Student: What is the target, and where does the nanobody sit?

Tutor: It is a DUF3598 domain-containing protein from an unclassified Sphingomonas. The site spans strands and loops, mixing aromatic and charged residues. Structures and outcomes here are all computed predictions, with no assay behind them.

Student: The target is: MPNMLRHAGEWEGTYTHLARDGSLIDRHRTWTLCEFPASGEFAYIQSNRMTWDDGRVVERSFGGVFRDGMLHWDTDRFIGYGWETHCGSVMLRLDRKDSPGDHFVEIIHLSDDGTTRARTWQWFEQGVPTRRTLCDEVRVG

The starting nanobody, numbered sequentially like the target, is: QLQLVESGGGLVQAGGSMRLSCAASRNIDHMEVGWHRQAPGKQRELVAKILSTLPIYADSVKGRFTISRDNTKNTVYLQMNSLKVEDTAVYYCAAGYLGSLEVYWGQGTQVTVSS

Predicted structure:
Amino acid sequence: MPNMLRHAGEWEGTYTHLARDGSLIDRHRTWTLCEFPASGEFAYIQSNRMTWDDGRVVERSFGGVFRDGMLHWDTDRFIGYGWETHCGSVMLRLDRKDSPGDHFVEIIHLSDDGTTRARTWQWFEQGVPTRRTLCDEVRVG
Amino acid sequence: QLQLVESGGGLVQAGGSMRLSCAASRNIDHMEVGWHRQAPGKQRELVAKILSTLPIYADSVKGRFTISRDNTKNTVYLQMNSLKVEDTAVYYCAAGYLGSLEVYWGQGTQVTVSS
């Protein structure tokens, strides 16, 4: 996954969660750190800080392992994998462990100069497409 | 950092009713919340969840169980009616943020339905 390495660093952006009809469910800021350790348990570590206008702050980290040419995640809430398209986009499919039959698919587009990325999530509940999550990020480090 | 504490479990006769409560240590306004259960020797399964306005129920409990939330009290409820012996399980409260890969779990409350 050579294009995934270009995502290394710090990103800031806004998460926008939309209902199926396009109405706003929630919006918050995000700070994201993408790391690729040379050794240890995880080949990829992501740290997130979510911040709402009412002052709520939530911080989380999780790791992925590289196996069979893909990144794999197994967290408390999600299990799945990520891969690269032949055009260099990053794709993820994560299934909900806490709600079997539910999953999302995310596509991540990195700009040619590596300074911006757009992340788009389609959520599915029992096989039916539902809400979407949009995240537009700029590199800050 | 969010803590969830279930209460209201216990022993009840088949056909009876019981209400479970889940108190959250912080407000739950930005979260999907739900109830799961685990019977002896079985995997934990979803019972009910609610995101925004529409609850979703497992087929085995539809029409008998009702999930609700009171965000002013940071509390999630499960009203269980027409209880069956098959509903015997430890019931867990769960909550998670929409963009998070992590979930908060309570410690569980035992529900035992006797014939």
């Amino acid at each position: 996954m050579p294009n995934m390495l270009r995502h290394a660093g710090e990103w800031e952006g806004t998460y926008t969660h939309l209902a199926r009809d396009g109405s706003l469910i929630d919006r918050h800021r995000t700070w994201t750190l993408c790391e690729f350790p040379a050794s240890g348990e995880f080949a990829y570590i992501q740290s997130n800080r979510m911040t709402w206008d009412d002052g709520r702050v939530v911080e989380r980290s999780f790791g992925g392992v590289f196996r069979d040419g893909m990144l794999h995640w197994d967290t408390d809430r999600f299990i799945g994998y990520g891969w690269e398209t032949h055009c260099g986009s990053v794709m993820l499919r994560l299934d909900r462990k806490d709600s079997p039959g539910d999953h999302f698919v995310e596509i991540i587009h990195l700009s040619d100069d590596g300074t911006t990325r757009a992340r788009t999530w389609q959520w599915f509940e029992q096989g039916v497409p539902t809400r979407r999550t949009l995240c537009d990020e700029v590199r800050v480090g | 950092q969010l803590q969830l504490v279930e209460s209201g479990g216990g022993l009840v006769q088949a056909g009876g009713s019981m209400r479970l409560s889940c108190a959250a240590s912080r407000n739950i306004d930005h979260m999907e919340v739900g109830w799961h259960r685990q019977a002896p020797g079985k995997q934990r399964e979803l019972v009910a969840k609610i995101l925004s306005t529409l609850p979703i129920y497992a087929d085995s409990v539809k029409g008998r169980f009702t999930i609700s939330r009171d965000n002013t009290k940071n509390t999630v409820y499960l009203q269980m009616n027409s209880l069956k012996v098959e509903d015997t399980a430890v019931y867990y409260c769960a909550a998670g943020y929409l963009g998070s890969l992590e979930v908060y779990w309570g410690q569980g409350t035992q529900v035992t339905v006797s014939s």

In its CDR3 loop, G96 grazes target R77, while Y104 lies against target R60 and hydrogen-bonds to it. Is binding worse or better with G96Y plus Y104F?

Tutor: Worse, by prediction. Y96 presses against target R77 and D98, but F104 has no stable contact, and binder N27 loses its bonds to target R56. Added bulk or the missing hydroxyl could be responsible.

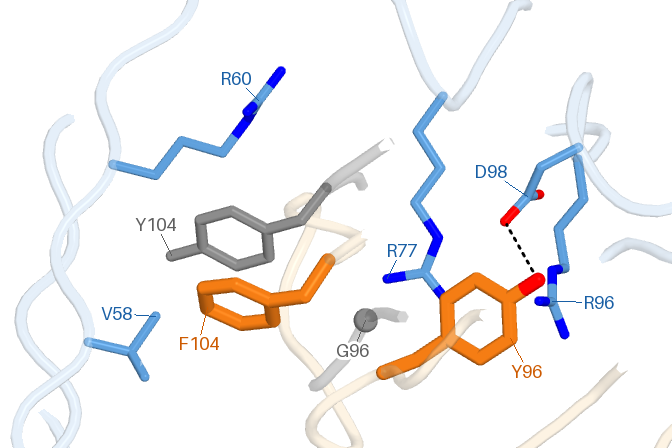
G96Y and Y104F near target R60, R77 and D98, with old side chains gray, new ones orange and target residues blue. Only one of the repeated predictions is pictured each time, with dashes for its possible hydrogen bonds; the discussion ignores those that don't recur across predictions.

Student: H30 in CDR1 hydrogen-bonds to target D26, W52 and D54; V103 in CDR3 touches target D76 and R77. Does the H30G, V103P variant bind less or more avidly?

Tutor: Far less avidly, as modelled, with no reliable placement. Glycine removes the bonding side chain, and proline may distort the loop.

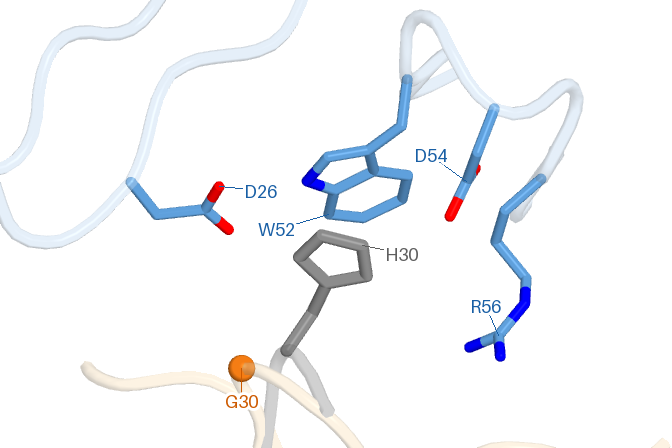
H30G overlaid on the earlier pose, near target D26, W52 and D54.

Student: Y97 in CDR3 rests on target M50, W52 and V58 and hydrogen-bonds to R56 and R77. Does Y97F, with G96Y again beside target R77, hold on more tightly?

Tutor: Seemingly not; the predicted grip loosens greatly, and the placement is uncertain. Crowding or the lost hydroxyl may contribute. The starting design stays.

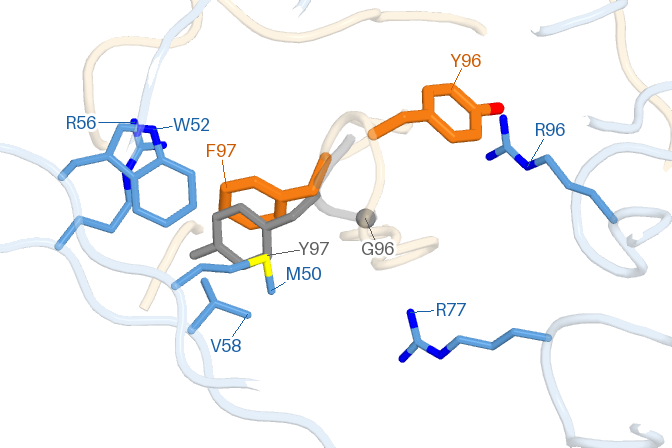
Y97F and G96Y near target M50, W52, R56 and R77.

Student: L101 in CDR3 sits among target F62, F78, L94 and F104, its backbone bonded to T75 and R77. What's the likely effect of L101F?

Tutor: A predicted gain in binding, making this the best design so far. F101 contacts target F62, T75, F78 and L94 and keeps the R77 backbone bond. A larger ring plausibly fills this aromatic patch better.

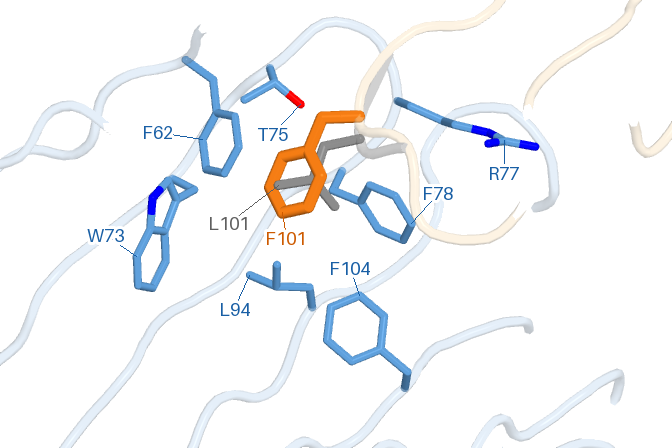
L101F among target F62, W73, F78 and L94.

Student: D29 in CDR1 brushes target R56, and L98 in CDR3 rests on target H17. Is binding worse or better with D29I plus L98I?

Tutor: Better in the prediction, so both carry forward. I29 only skims target D54, and I98 keeps H17. Elsewhere, binder E32 gains a salt bridge to target R131, and binder I56 meets target Q126, so the benefit may be indirect.

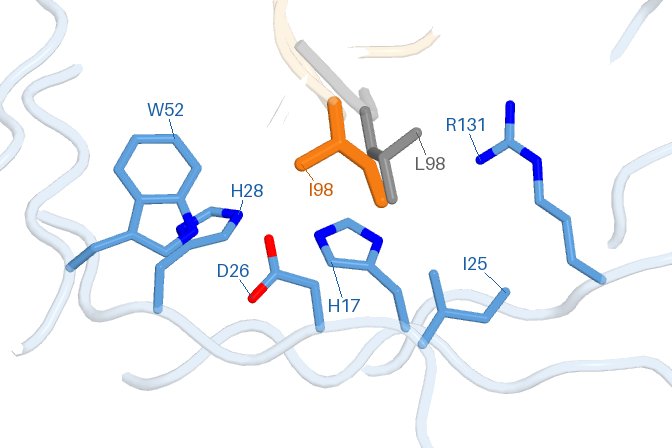
L98I near target H17, I25 and W52.

Student: Binder V103 now leans on target R77. Does V103P alone bind less or more avidly than the best design so far?

Tutor: Far less avidly, by prediction, and no dependable complex emerges. Proline restricts the backbone and removes its amide hydrogen, which this loop may not tolerate.

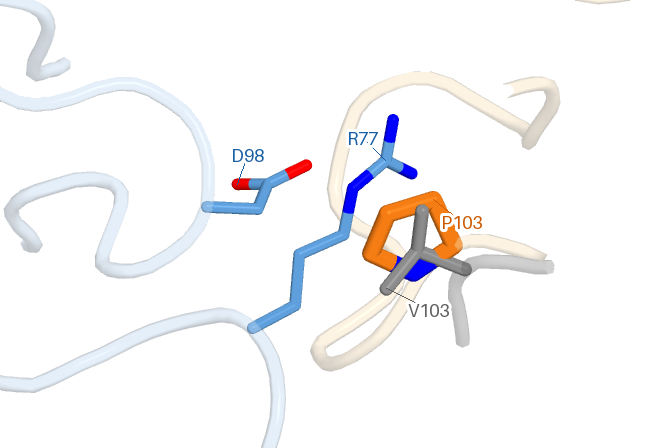
V103P overlaid on the earlier pose, beside target R77 and D98.

Student: L54 in CDR2 touches target I25, and binder F101 occupies the aromatic patch. Does the L54S, F101V variant hold on more tightly?

Tutor: Seemingly not; its modelled grip is much looser. S54 has no lasting partner. V101 touches target F78, R96 and F104 but gives up F62, T75 and L94. Both probably sacrifice hydrophobic contact.

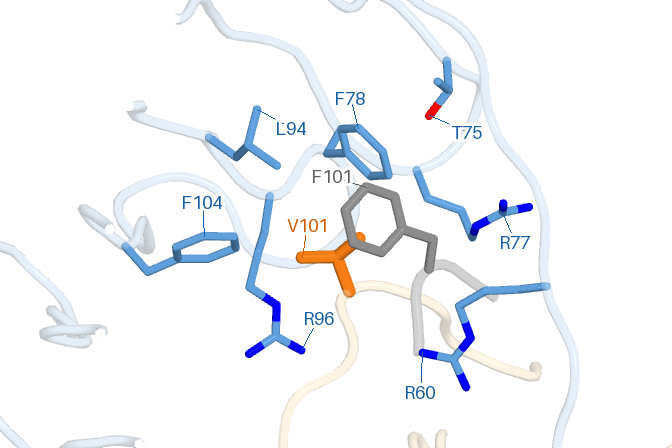
F101V near target F78, L94, R96 and F104.

Student: K49 in CDR2 forms salt bridges with target D102 and E125; G99 in CDR3 grazes target M50. What's the likely effect of K49T plus G99T?

Tutor: A large predicted loss, with no trustworthy placement. Threonine cannot replace lysine's charge, and its branch may crowd position 99.

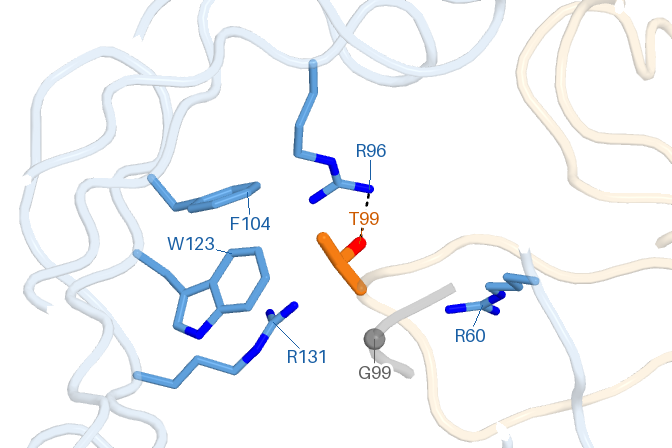
G99T near target R96, F104 and W123.

Student: In CDR3, the S100 backbone hydrogen-bonds to target R77, which E102 just brushes. Is binding worse or better with S100R plus E102S?

Tutor: Far worse, as computed, leaving the contacts uncertain. Adding positive charge and removing negative charge near target R60 and R77 may cause repulsion.

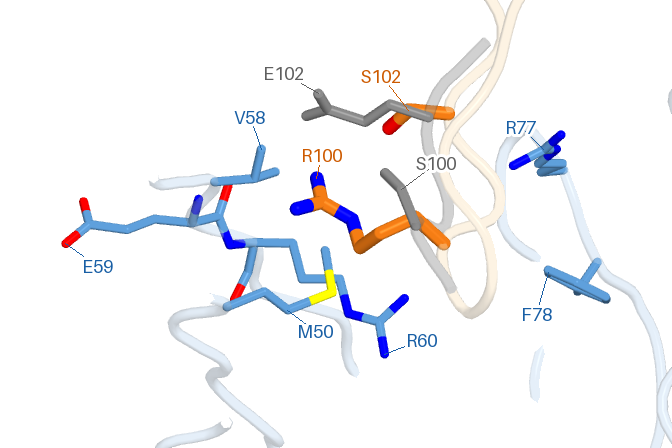
S100R and E102S overlaid on the earlier pose, near target R60 and R77.

Student: Binder K49 pairs with those two target acids, and nearby L51 lies against target I25 and R131. Does the K49N, L51Y variant bind less or more avidly?

Tutor: Much less avidly, the prediction says. Y51 touches target H17 and I25 and hydrogen-bonds to D26, but N49 merely grazes target R131. The lost salt bridges may outweigh the new contacts.

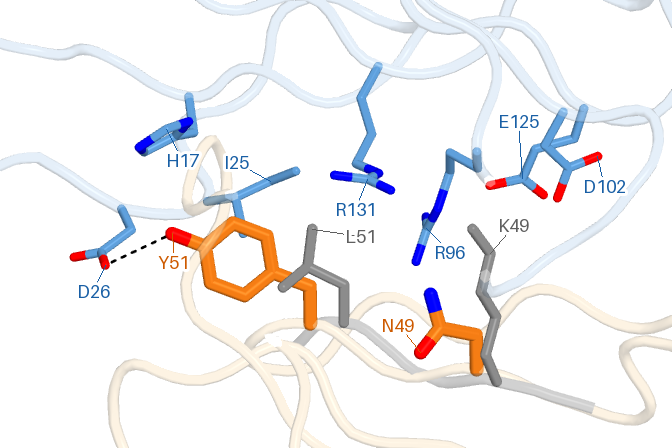
L51Y and K49N near target I25, D26, D102 and E125.

Student: Binder L51 and L54 share target I25, with L51 also reaching R131. Does the L51F, L54K variant hold on more tightly?

Tutor: Seemingly not; its predicted grip weakens sharply. F51 keeps only target I25, K54 finds no stable partner, and binder I56 loses target Q126. The leucines may fit this surface better.

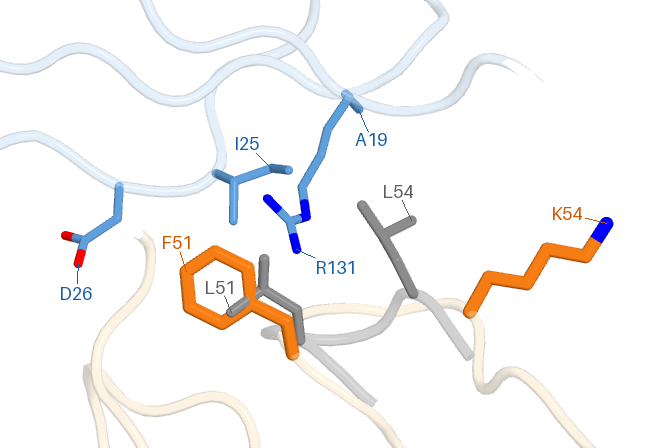
L51F and L54K near target I25 and R131.

Student: Y57 in CDR2 hardly reaches target Q126. What's the likely effect of Y57T?

Tutor: Likely no real change in predicted binding, so it is not kept. T57 makes no consistent contact, suggesting a peripheral position.

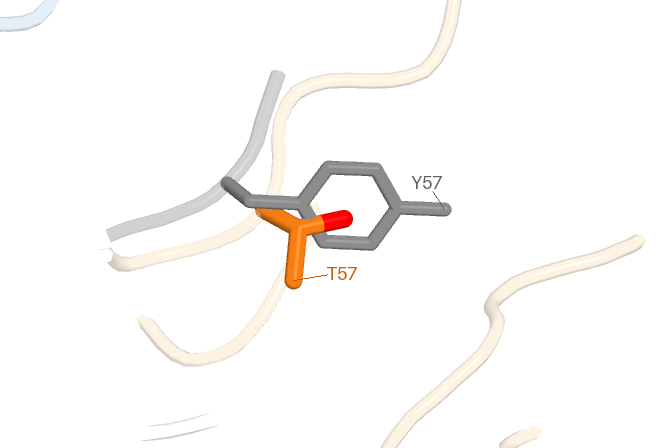
Y57T, with no target residue close enough to draw.

Student: Binder G99 skims target M50, and V103 rests on target R77. Is binding worse or better with G99A plus V103I?

Tutor: Better, as modelled, and both join the best design so far. A99 meets target W121, while I103 touches target R77 and D98. Each adds one carbon, perhaps filling small gaps, though their contributions cannot be separated.

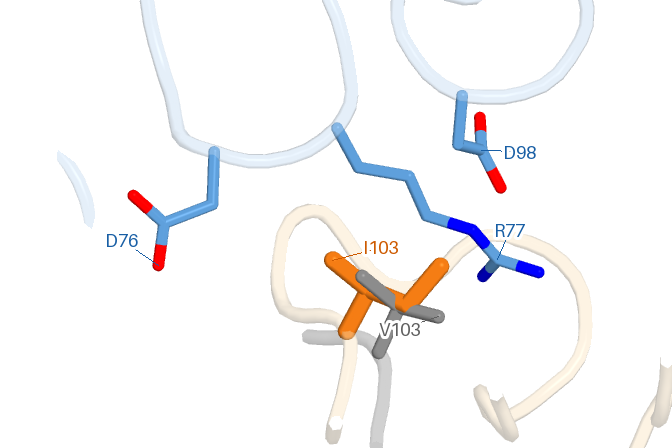
V103I beside target D76, R77 and D98.

Student: Binder G96 still grazes target R77. Does G96A bind less or more avidly?

Tutor: About equally avidly, by prediction, so glycine stays. A96 settles against target R77; there seems to be room for a methyl but little reward.

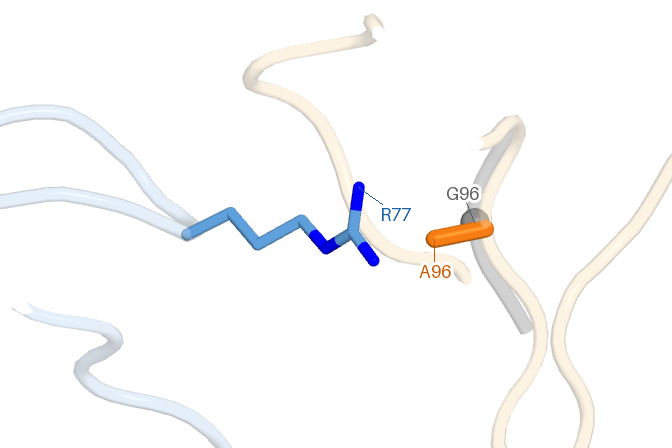
G96A beside target R77.

Student: Binder Y97 covers target M50, W52 and V58 and bonds to R56. Does Y97K hold on more tightly?

Tutor: Seemingly not; the computed grip is far weaker, with no convincing placement. Lysine removes the ring and probably brings positive charge near target R56.

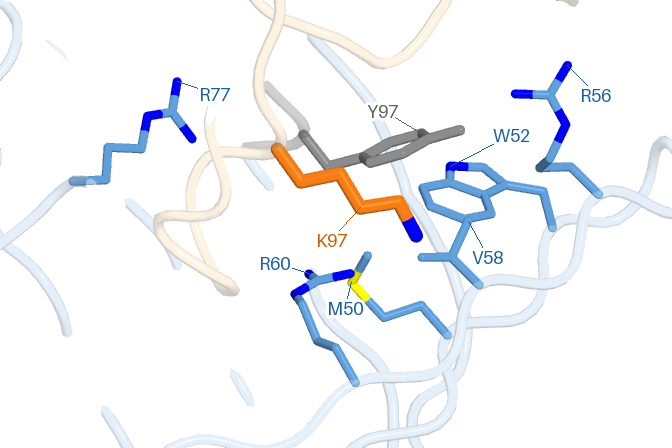
Y97K overlaid on the earlier pose, near target M50, W52, R56 and V58.

Student: Binder H30 bonds to target D26, W52 and D54, and binder E102 now lies against target R60. What's the likely effect of H30V plus E102M?

Tutor: A predicted loss. The nanobody shifts: V30 touches only target D26, and the M102 backbone bonds to target D98. Binder N27 loses its bonds to target R56, and binder E32 its bridge to target R77. Removing histidine's hydrogen bonds may unseat CDR1, though either substitution could contribute.

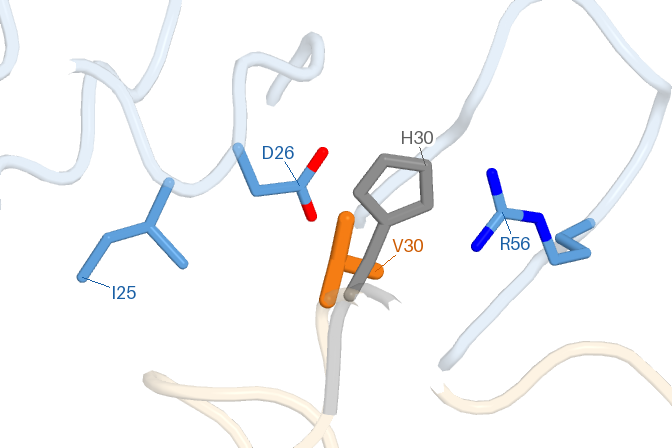
H30V near target I25, D26 and R56, with the old binder overlaid on the new pose.

Student: Which design is best overall?

Tutor: The one carrying D29I, L98I, G99A, L101F and V103I, predicted to bind far better than the start: QLQLVESGGGLVQAGGSMRLSCAASRNIIHMEVGWHRQAPGKQRELVAKILSTLPIYADSVKGRFTISRDNTKNTVYLQMNSLKVEDTAVYYCAAGYIASFEIYWGQGTQVTVSS

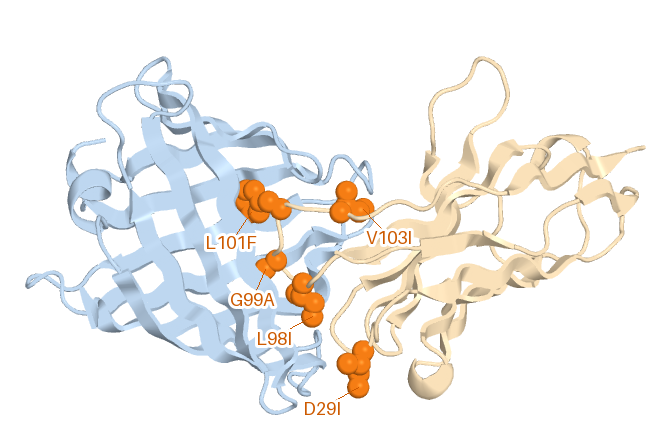
The final complex, target pale blue and binder pale orange, with substituted side chains as orange spheres.

Student: What does this target want from a binder?

Tutor: The predictions favor two CDR3 aromatics: Y97 on target M50, W52 and V58, and F101 among target F62, W73, F78 and L94. Around them, they favor alanine at binder position 99 and isoleucines at 29, 98 and 103, though these arrive in pairs.

The modelled polar contacts come largely from binder H30, bonding to target D26, W52 and D54; binder E32, facing target R77, R96 and R131; and binder K49, bridging target D102 and E125.

The predictions clearly disfavor proline at binder position 103 and lysine at 97. Less certainly, paired substitutions argue against bulk at 96, threonine at 99, arginine at 100, shrinking 101, or replacing H30, K49 or the CDR2 leucines.